Fitting a helical minibinder to a polyketide cyclase family protein

A site that places exposed hydrocarbon beside positive charge poses two chemical problems at once. A binder must shield the nonpolar surface from water while leaving the neighbouring arginine and lysine side chains solvated or suitably paired. Here the site belongs to a Halobacteriales protein of the polyketide cyclase / dehydrase and lipid transport family, and the binder is a helical minibinder of 87 residues. Every structure and outcome below is computed, and none rests on a binding measurement.

Target sequence: MRTVEVSRFVAAPPAAVGNAVTAESLVAFEGTFSVRDVEEREGEWLVAASARGLDASFRVTETDAGWRVEQAGGAGPFETLTTEVSWRAENEGARVTATSTVSLGLPIAAVTDRIAAWKRRGELERFLDALADAV

Starting binder sequence: DEEDEEEEELEKEFLKFALENLEDIEDGNEEAIRKLVKLVIRLYRKSGEPPNMENFAQFIEFLRFFIREGGRDEIIRILEEELEEMQ

Folding the sequences together gives this model.
Amino acid sequence: MRTVEVSRFVAAPPAAVGNAVTAESLVAFEGTFSVRDVEEREGEWLVAASARGLDASFRVTETDAGWRVEQAGGAGPFETLTTEVSWRAENEGARVTATSTVSLGLPIAAVTDRIAAWKRRGELERFLDALADAV
Amino acid sequence: DEEDEEEEELEKEFLKFALENLEDIEDGNEEAIRKLVKLVIRLYRKSGEPPNMENFAQFIEFLRFFIREGGRDEIIRILEEELEEMQ
């Protein structure tokens, strides 16, 4: 199991960040999956997404500090994939932090989880870049 | 422990094979994929973990996708570093 964390200053108020971070953008801004459907039920969002013939679904919930995204099932090699996004006021903008925990549950986890963590880091960087562009 | 040493040697065998055959794995070469599958089955049996061959197959497709998106050098670096640490 490995955890990666990326943060970035965004030159927009925290309220603007909060408006731009949605169940759809949390998945789409990473740049790996295209969102096909978003369904809300009882305080959570179910996001259906796909990439090059791979289907995935994600459970998205609000947290006190932002959002939590978990792989809910479907395609993907992950035994565990959890992402938390939060932000706070910083100067005239906001500091946005994305943290992801990943495990593939493979018998060579030292290597396979490390490859997955490296990919997650790139995805989180793309998410933060897209967020900064959207505000 | 002799069983721990055998597992570590099998892990090295898997990593060396992956590193040496990365192009064939990227291309979906059936012989290379079959050998990876045999190695991972032996790893599951040695570790005593429940086999998850669906996750392993998805990992292989994920690895192939990642190599094609420009991640080859990082995968090579990770494999080489892990093999060095196991020496």
């Amino acid at each position: 199991m490995r955890t990666v964390e990326v943060s970035r200053f965004v030159a927009a108020p925290p309220a603007a960040v909060g408006n731009a971070v949605t169940a759809e953008s949390l998945v789409a801004f990473e740049g790996t999956f295209s969102v096909r459907d978003v369904e809300e039920r009882e305080g959570e969002w179910l996001v259906a997404a796909s990439a090059r013939g791979l289907d995935a679904s994600f459970r998205v919930t609000e947290t006190d500090a932002g959002w939590r995204v978990e792989q809910a099932g479907g395609a993907g090699p992950f035994e565990t994939l959890t992402t938390e996004v939060s932000w706070r006021a910083e100067n005239e903008g906001a500091r946005v932090t994305a943290t992801s925990t990943v495990s593939l549950g493979l018998p060579i986890a030292a290597v396979t989880d490390r490859i997955a963590a490296w990919k997650r880091r790139g995805e989180l960087e793309r998410f933060l870049d897209a967020l900064a562009d959207a505000v | 422990d002799e069983e721990d040493e055998e597992e570590e040697e099998l892990e090295k065998e898997f990593l060396k094979f992956a590193l040496e055959n990365l192009e064939d794995i990227e291309d979906g070469n059936e012989e290379a994929i079959r050998k990876l599958v045999k190695l991972v089955i032996r790893l599951y049996r040695k570790s005593g973990e429940p086999p998850n061959m669906e996750n392993f197959a998805q990992f292989i497709e994920f690895l192939r996708f990642f190599i094609r998106e420009g991640g080859r050098d990082e995968i090579i670096r990770i494999l080489e570093e892990e093999l060095e640490e196991m020496q």

In the starting model, binder helices 1 and 2 meet the target around Pro107, Ile108 and Val111. Helix 3 runs from target Pro77 and Leu104 toward target Lys119 and Arg52, while helix 4 covers target Arg114, Ile115 and Trp118. Each round edits the best binder so far, called the parent sequence, and is judged against it. Residues belong to the binder unless identified as the target's.

Round 1 makes two edits in helix 3, Phe56Ile and Phe62Ile. Phe56 rests on target Leu106, and Phe62 on target Pro77, Ala116 and Lys119. The pair is predicted to weaken binding and is set aside. Ile56 has no steady partner, Ile62 lies against target Pro77 and Leu104, and Asn55 loses its hydrogen bond to the backbone of target Leu104. The shorter side chains may lack the necessary reach, although their effects cannot be separated.

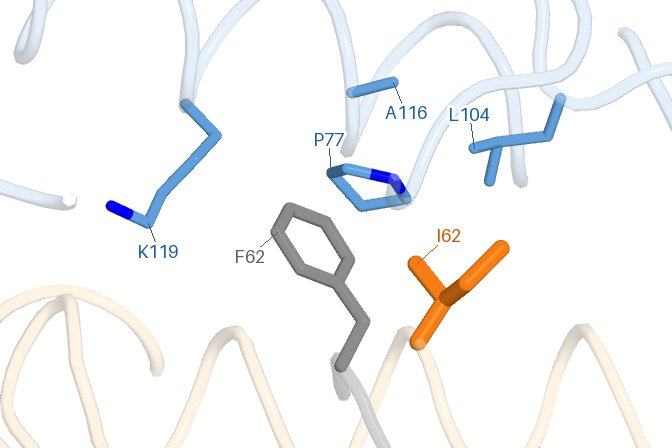
Phe62Ile is shown with the old side chain in gray, the new one in orange, and target Pro77, Leu104, Ala116 and Lys119 in blue. These views use one predicted model apiece and draw its polar contacts as dashes; the text goes by what most predictions agree on, which may be fewer bonds.

Round 2 combines Tyr44Arg in helix 2 with Gln58Glu and Phe62Tyr in helix 3. Tyr44 covers target Pro107, Gln58 hydrogen-bonds to the backbone of target Gly76, and Phe62 sits as before. This set is predicted to destabilize the complex, so the parent sequence stays. Arg44 only grazes the target and Glu58 disengages, while Tyr62 takes over the bond to target Gly76 but leaves target Ala116 and Lys119. That bond probably fails to repay the lost packing.

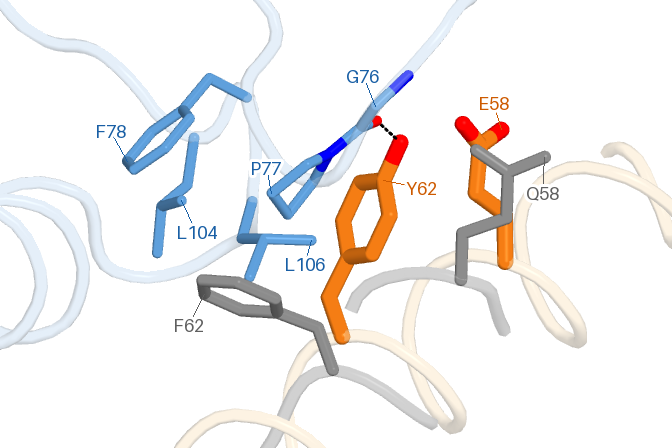
Phe62Tyr and Gln58Glu appear near target Gly76, Pro77 and Phe78, with the old binder laid onto the new pose.

Round 3 pairs Tyr44His with the loop edit Glu49Phe. Tyr44 lies on target Pro107, while Glu49 only brushes target Gly105 and Pro107. The combination is predicted to be severely damaging and is discarded. The binder can no longer be placed with confidence, so no contacts are available to explain the loss.

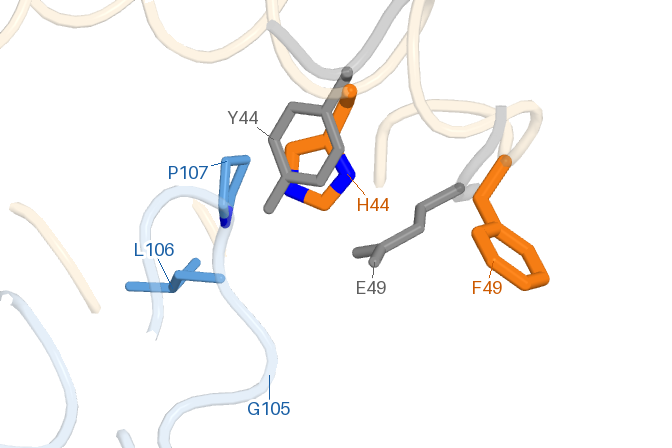
Tyr44His and Glu49Phe are drawn beside target Gly105, Leu106 and Pro107.

Round 4 tests Phe65Asp in helix 3, where the ring leans on target Arg52. This single edit is predicted to strengthen binding greatly, and it enters the parent sequence. Asp65 forms a salt bridge with target Lys119, as does Glu69, and Phe62 gains contact with target Phe78. A carboxylate appears to suit this basic patch better than a ring does, even with the like charge of target Glu123 nearby.

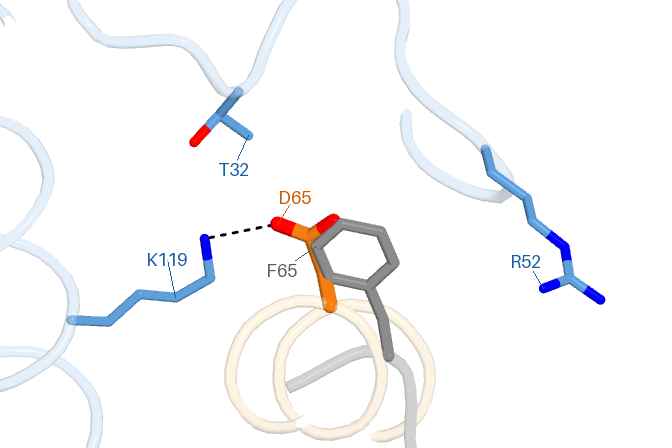
Phe65Asp is shown with target Thr32, Arg52 and Lys119.

Round 5 introduces Gln58Ala and, in helix 4, Glu82Leu. Gln58 touches target Pro77, while Glu82 lies against target Val111 and pairs with target Arg114. The edits are predicted to be strongly deleterious and are dropped. Ala58 scarcely reaches the proline, and Leu82 keeps the valine contact without the salt bridge. Either loss could contribute, as could the departure of Glu11 and Leu63 from target Ile108 and Ile115, respectively.

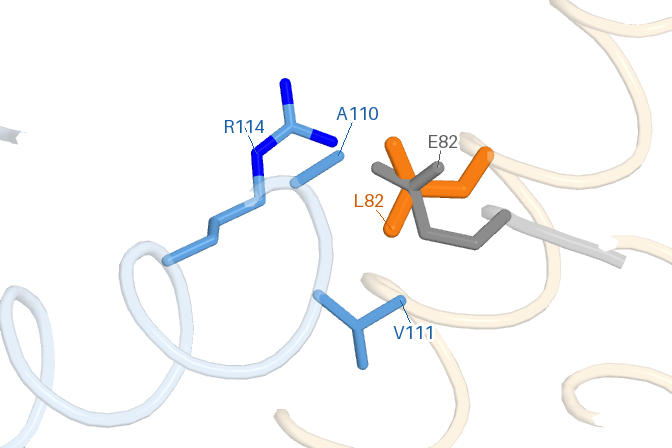
Glu82Leu is shown beside target Ala110, Val111 and Arg114.

Round 6 makes the edit Asn55Ala in helix 3, where the asparagine hydrogen-bonds to the backbone of target Leu104. It is predicted to weaken binding, and Asn55 is retained. Alanine makes only glancing contact with target Leu104 and Leu106. The likely cost is the hydrogen bond, which a methyl group cannot supply.

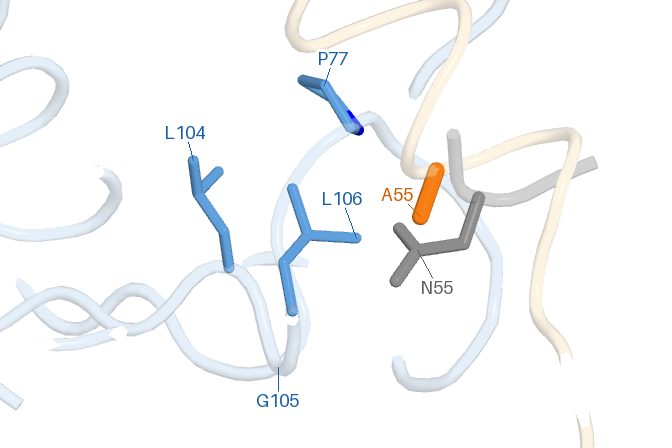
Asn55Ala appears among target Pro77, Leu104, Gly105 and Leu106.

Round 7 places Gly71Asp in helix 4, at a position with no steady target contact. The edit is predicted to destabilize the complex markedly and is rejected. Asp71 just brushes target Trp118, while Glu69 loses its salt bridge to target Lys119 and Leu63 leaves target Ile115. Glycine may allow a backbone shape or close approach that aspartate disturbs.

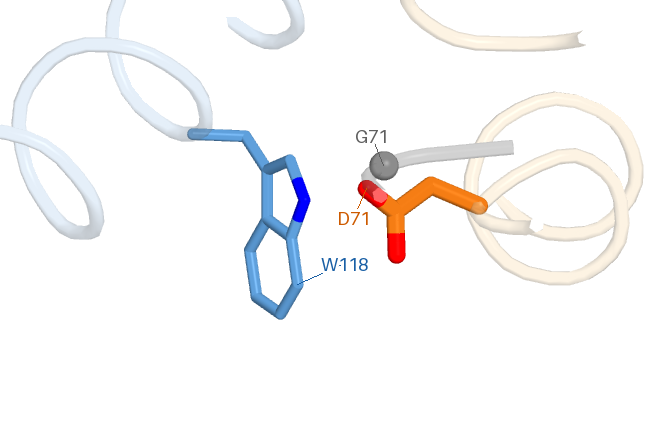
Gly71Asp is drawn next to target Trp118.

Round 8 combines Phe62Ile with Glu74Val in helix 4. Phe62 now touches target Phe78, Ala116 and Lys119, and Glu74 lies on target Trp118. The pair is predicted to be advantageous, and both edits are carried forward. Ile62 meets target Pro77 and Lys119, while Val74 offers the tryptophan a nonpolar partner, plausibly a better match than a carboxylate. Phe62Ile also appears in the unfavorable pair of round 1, so the difference may lie in its companion edit or in the changed parent sequence.

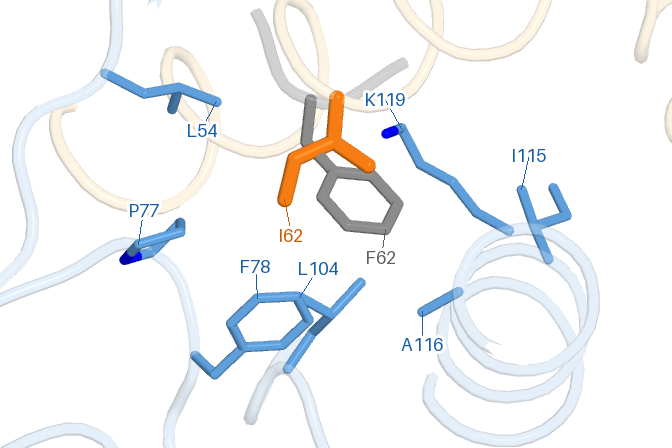
Phe62Ile is shown among target Pro77, Phe78, Leu104, Ala116 and Lys119.

Round 9 alters helix 3 with Gln58Leu, Glu61Ile and Phe66Leu. Gln58 touches target Leu54 and Pro77, Glu61 touches target Leu54, and Phe66 covers target Ile115, Trp118 and Lys119. Together the edits are predicted to stabilize the complex, and all three join the parent sequence. Leu58 adds contacts with target Phe78 and Leu104, Ile61 adds target Arg52, and Leu66 keeps the ring's partners. Asn55 shifts its hydrogen bond to the backbone of target Pro77. Fuller burial of nonpolar surface is the probable gain, although no single edit can be credited.

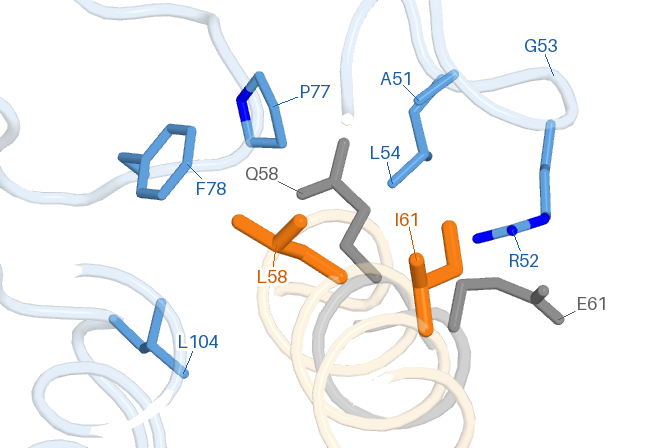
Gln58Leu and Glu61Ile are drawn with target Arg52, Leu54, Pro77, Phe78 and Leu104.

Round 10 couples Val40Tyr in helix 2 with Glu82Thr. Val40 rests on target Pro107, and Glu82 now contacts only target Val111. These edits are predicted to weaken binding sharply, and neither is kept. Tyr40 reaches target Leu106 as well as Pro107, Tyr44 loses that leucine, and Thr82 stays on the valine. The larger ring may crowd its neighbour, but the contacts do not account well for so large a loss.

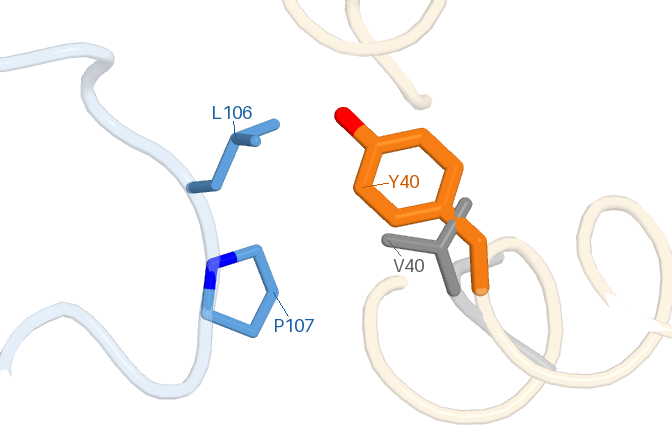
Val40Tyr is shown against target Leu106 and Pro107.

Round 11 brings Leu15Phe in helix 1, Ile62Leu in helix 3 and Glu81Lys in helix 4. Leu15 touches target Val111, Ile62 now sits among target Leu104, Ile115, Ala116 and Lys119, and Glu81 pairs with target Arg114. The set is predicted to be deleterious, leaving the parent sequence unchanged. Phe15 adds target Ile108, but Leu62 and Leu66 both lose target Ile115, Leu66 also leaves target Trp118, and Lys81 finds no partner. Charge reversal beside the arginine and looser packing are both plausible causes.

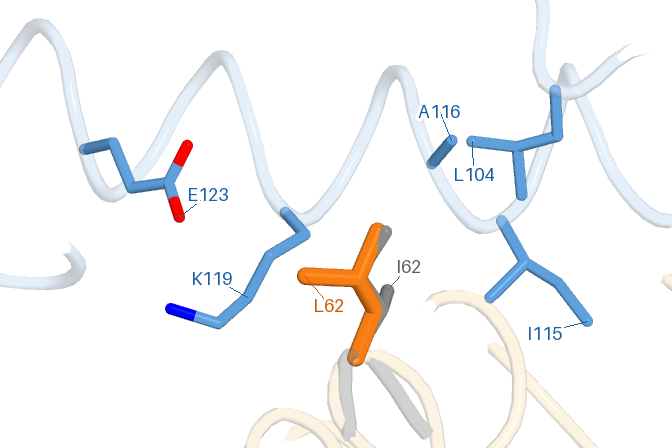
Ile62Leu appears with target Leu104, Ile115, Ala116 and Lys119.

Round 12 joins the loop edits Glu49Arg and Asn52Asp to Glu81Asp. Glu49 skims target Gly105, Asn52 has no steady partner, and Glu81 pairs with target Arg114. The result is predicted to be neutral and is not adopted. Arg49 hydrogen-bonds to the backbone of target Gly105, Asp52 remains unengaged, and Asp81 preserves the salt bridge. The new hydrogen bond may do little more than replace one to water.

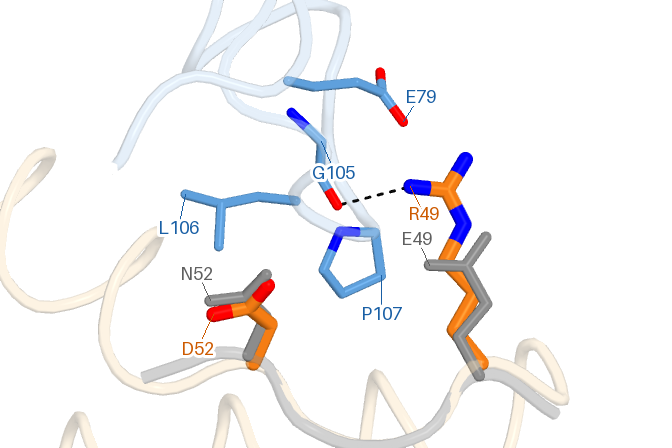
Glu49Arg and Asn52Asp are shown near target Glu79, Gly105, Leu106 and Pro107.

Round 13 tests Ile67Leu in helix 3 with Glu82Gln. Ile67 makes no lasting target contact, whereas Glu82 lies on target Val111. The pair is predicted to be tolerated without gain, so the parent sequence stands. Leu67 stays out of the interface and Gln82 keeps the valine contact, suggesting that position 82 need not be charged in this background.

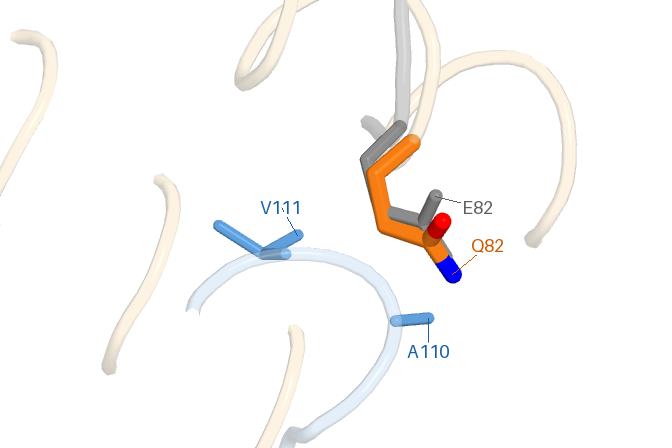
Glu82Gln is drawn beside target Ala110 and Val111.

Round 14 makes the edit Glu11Gln in helix 1, where glutamate lies along target Ile108. It is predicted to leave binding essentially unchanged and is not carried forward. Gln11 keeps that contact and adds a hydrogen bond to the backbone of target Pro107. Competition with water may again cancel the benefit.

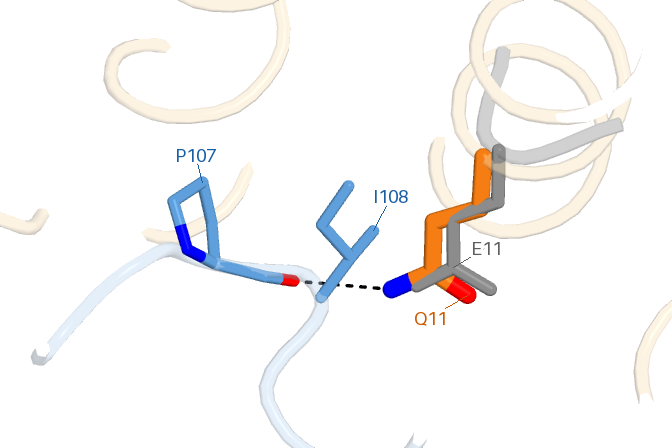
Glu11Gln is shown with target Pro107 and Ile108.

Round 15 combines Glu11Met, Asn55Phe and Phe56Val. Glu11 touches target Ile108, Asn55 touches target Leu104 and bonds to the backbone of target Pro77, and Phe56 covers target Leu106. The net effect is predicted to be neutral, and the parent sequence is retained. Met11 keeps the isoleucine contact and Phe55 spreads across target Pro77, Phe78, Glu79, Leu104 and Gly105. However, Val56 hardly reaches its leucine, and Asp65 loses its salt bridge to target Lys119. New packing may be offsetting these losses and the missing hydrogen bond.

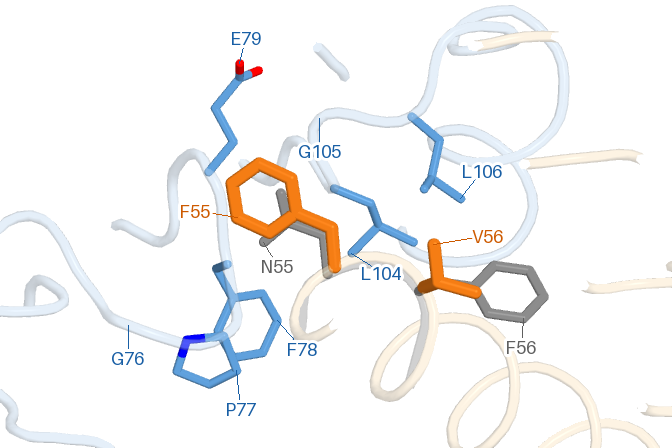
Asn55Phe and Phe56Val appear among target Pro77, Phe78, Glu79, Leu104 and Leu106.

Round 16 introduces Glu11Asn and Leu15Lys, with Leu79Met in helix 4. Glu11 touches target Ile108, and Leu15 rests on target Val111, which Leu79 only grazes. The edits are predicted to be highly damaging and are discarded. All three new side chains contact those same partners, and Glu82 even regains its salt bridge to target Arg114, so the contacts offer little explanation. One possibility is the cost of holding charged Lys15 against a nonpolar surface.

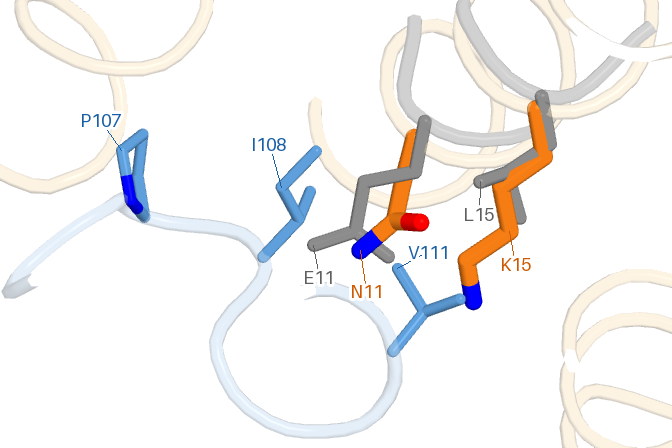
Glu11Asn and Leu15Lys are drawn with target Pro107, Ile108 and Val111.

The best design is therefore the parent sequence left by round 9, carrying Gln58Leu, Glu61Ile, Phe62Ile, Phe65Asp, Phe66Leu and Glu74Val. Its interface is modelled with confidence, and the edits together are predicted to strengthen binding greatly over the start.

Final binder sequence: DEEDEEEEELEKEFLKFALENLEDIEDGNEEAIRKLVKLVIRLYRKSGEPPNMENFALFIIILRDLIREGGRDVIIRILEEELEEMQ

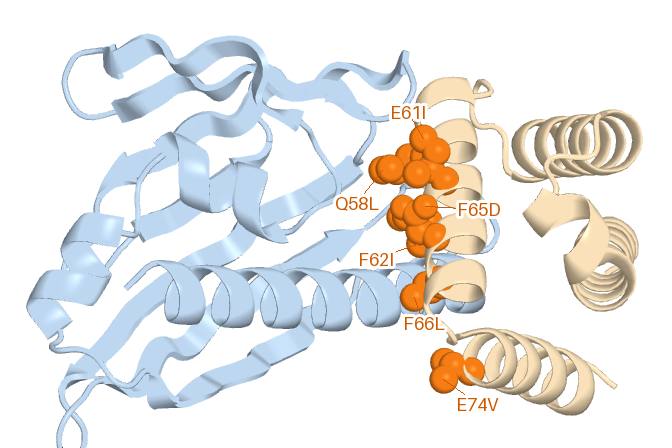
The whole final complex shows the target in pale blue and the binder in pale orange, with side chains that differ from the start as orange spheres.

For this target, the predictions favor a nonpolar centre on helix 3. Leu58, Phe59, Ile61, Ile62 and Leu66 cover the surface from target Leu54 and Pro77 through target Leu104 to Ile115 and Trp118, with Val74 and Ile78 continuing the cover from helix 4. Phe14, Leu15, Val40, Leu43, Tyr44 and Phe56 enclose the target stretch from Leu106 to Val111. Acids are favored along the basic border: Asp65, the clearest single gain, faces target Arg52 and Lys119, Glu69 faces target Lys119 and Arg126, and glutamate or aspartate at position 81 faces target Arg114.

The predictions also favor glycine over aspartate at position 71, and a side chain at position 55 that can hydrogen-bond or perhaps pack broadly, as alanine cannot. Less certainly, because these edits come in groups, they argue against lysine at 15 or 81, tyrosine at 40, arginine or histidine at 44, alanine or glutamate at 58, and leucine or threonine at 82. Extra hydrogen bonds to the target loop bring no evident predicted gain, so the priority is close nonpolar packing at the centre, with carboxylates placed to meet the target's positive charges.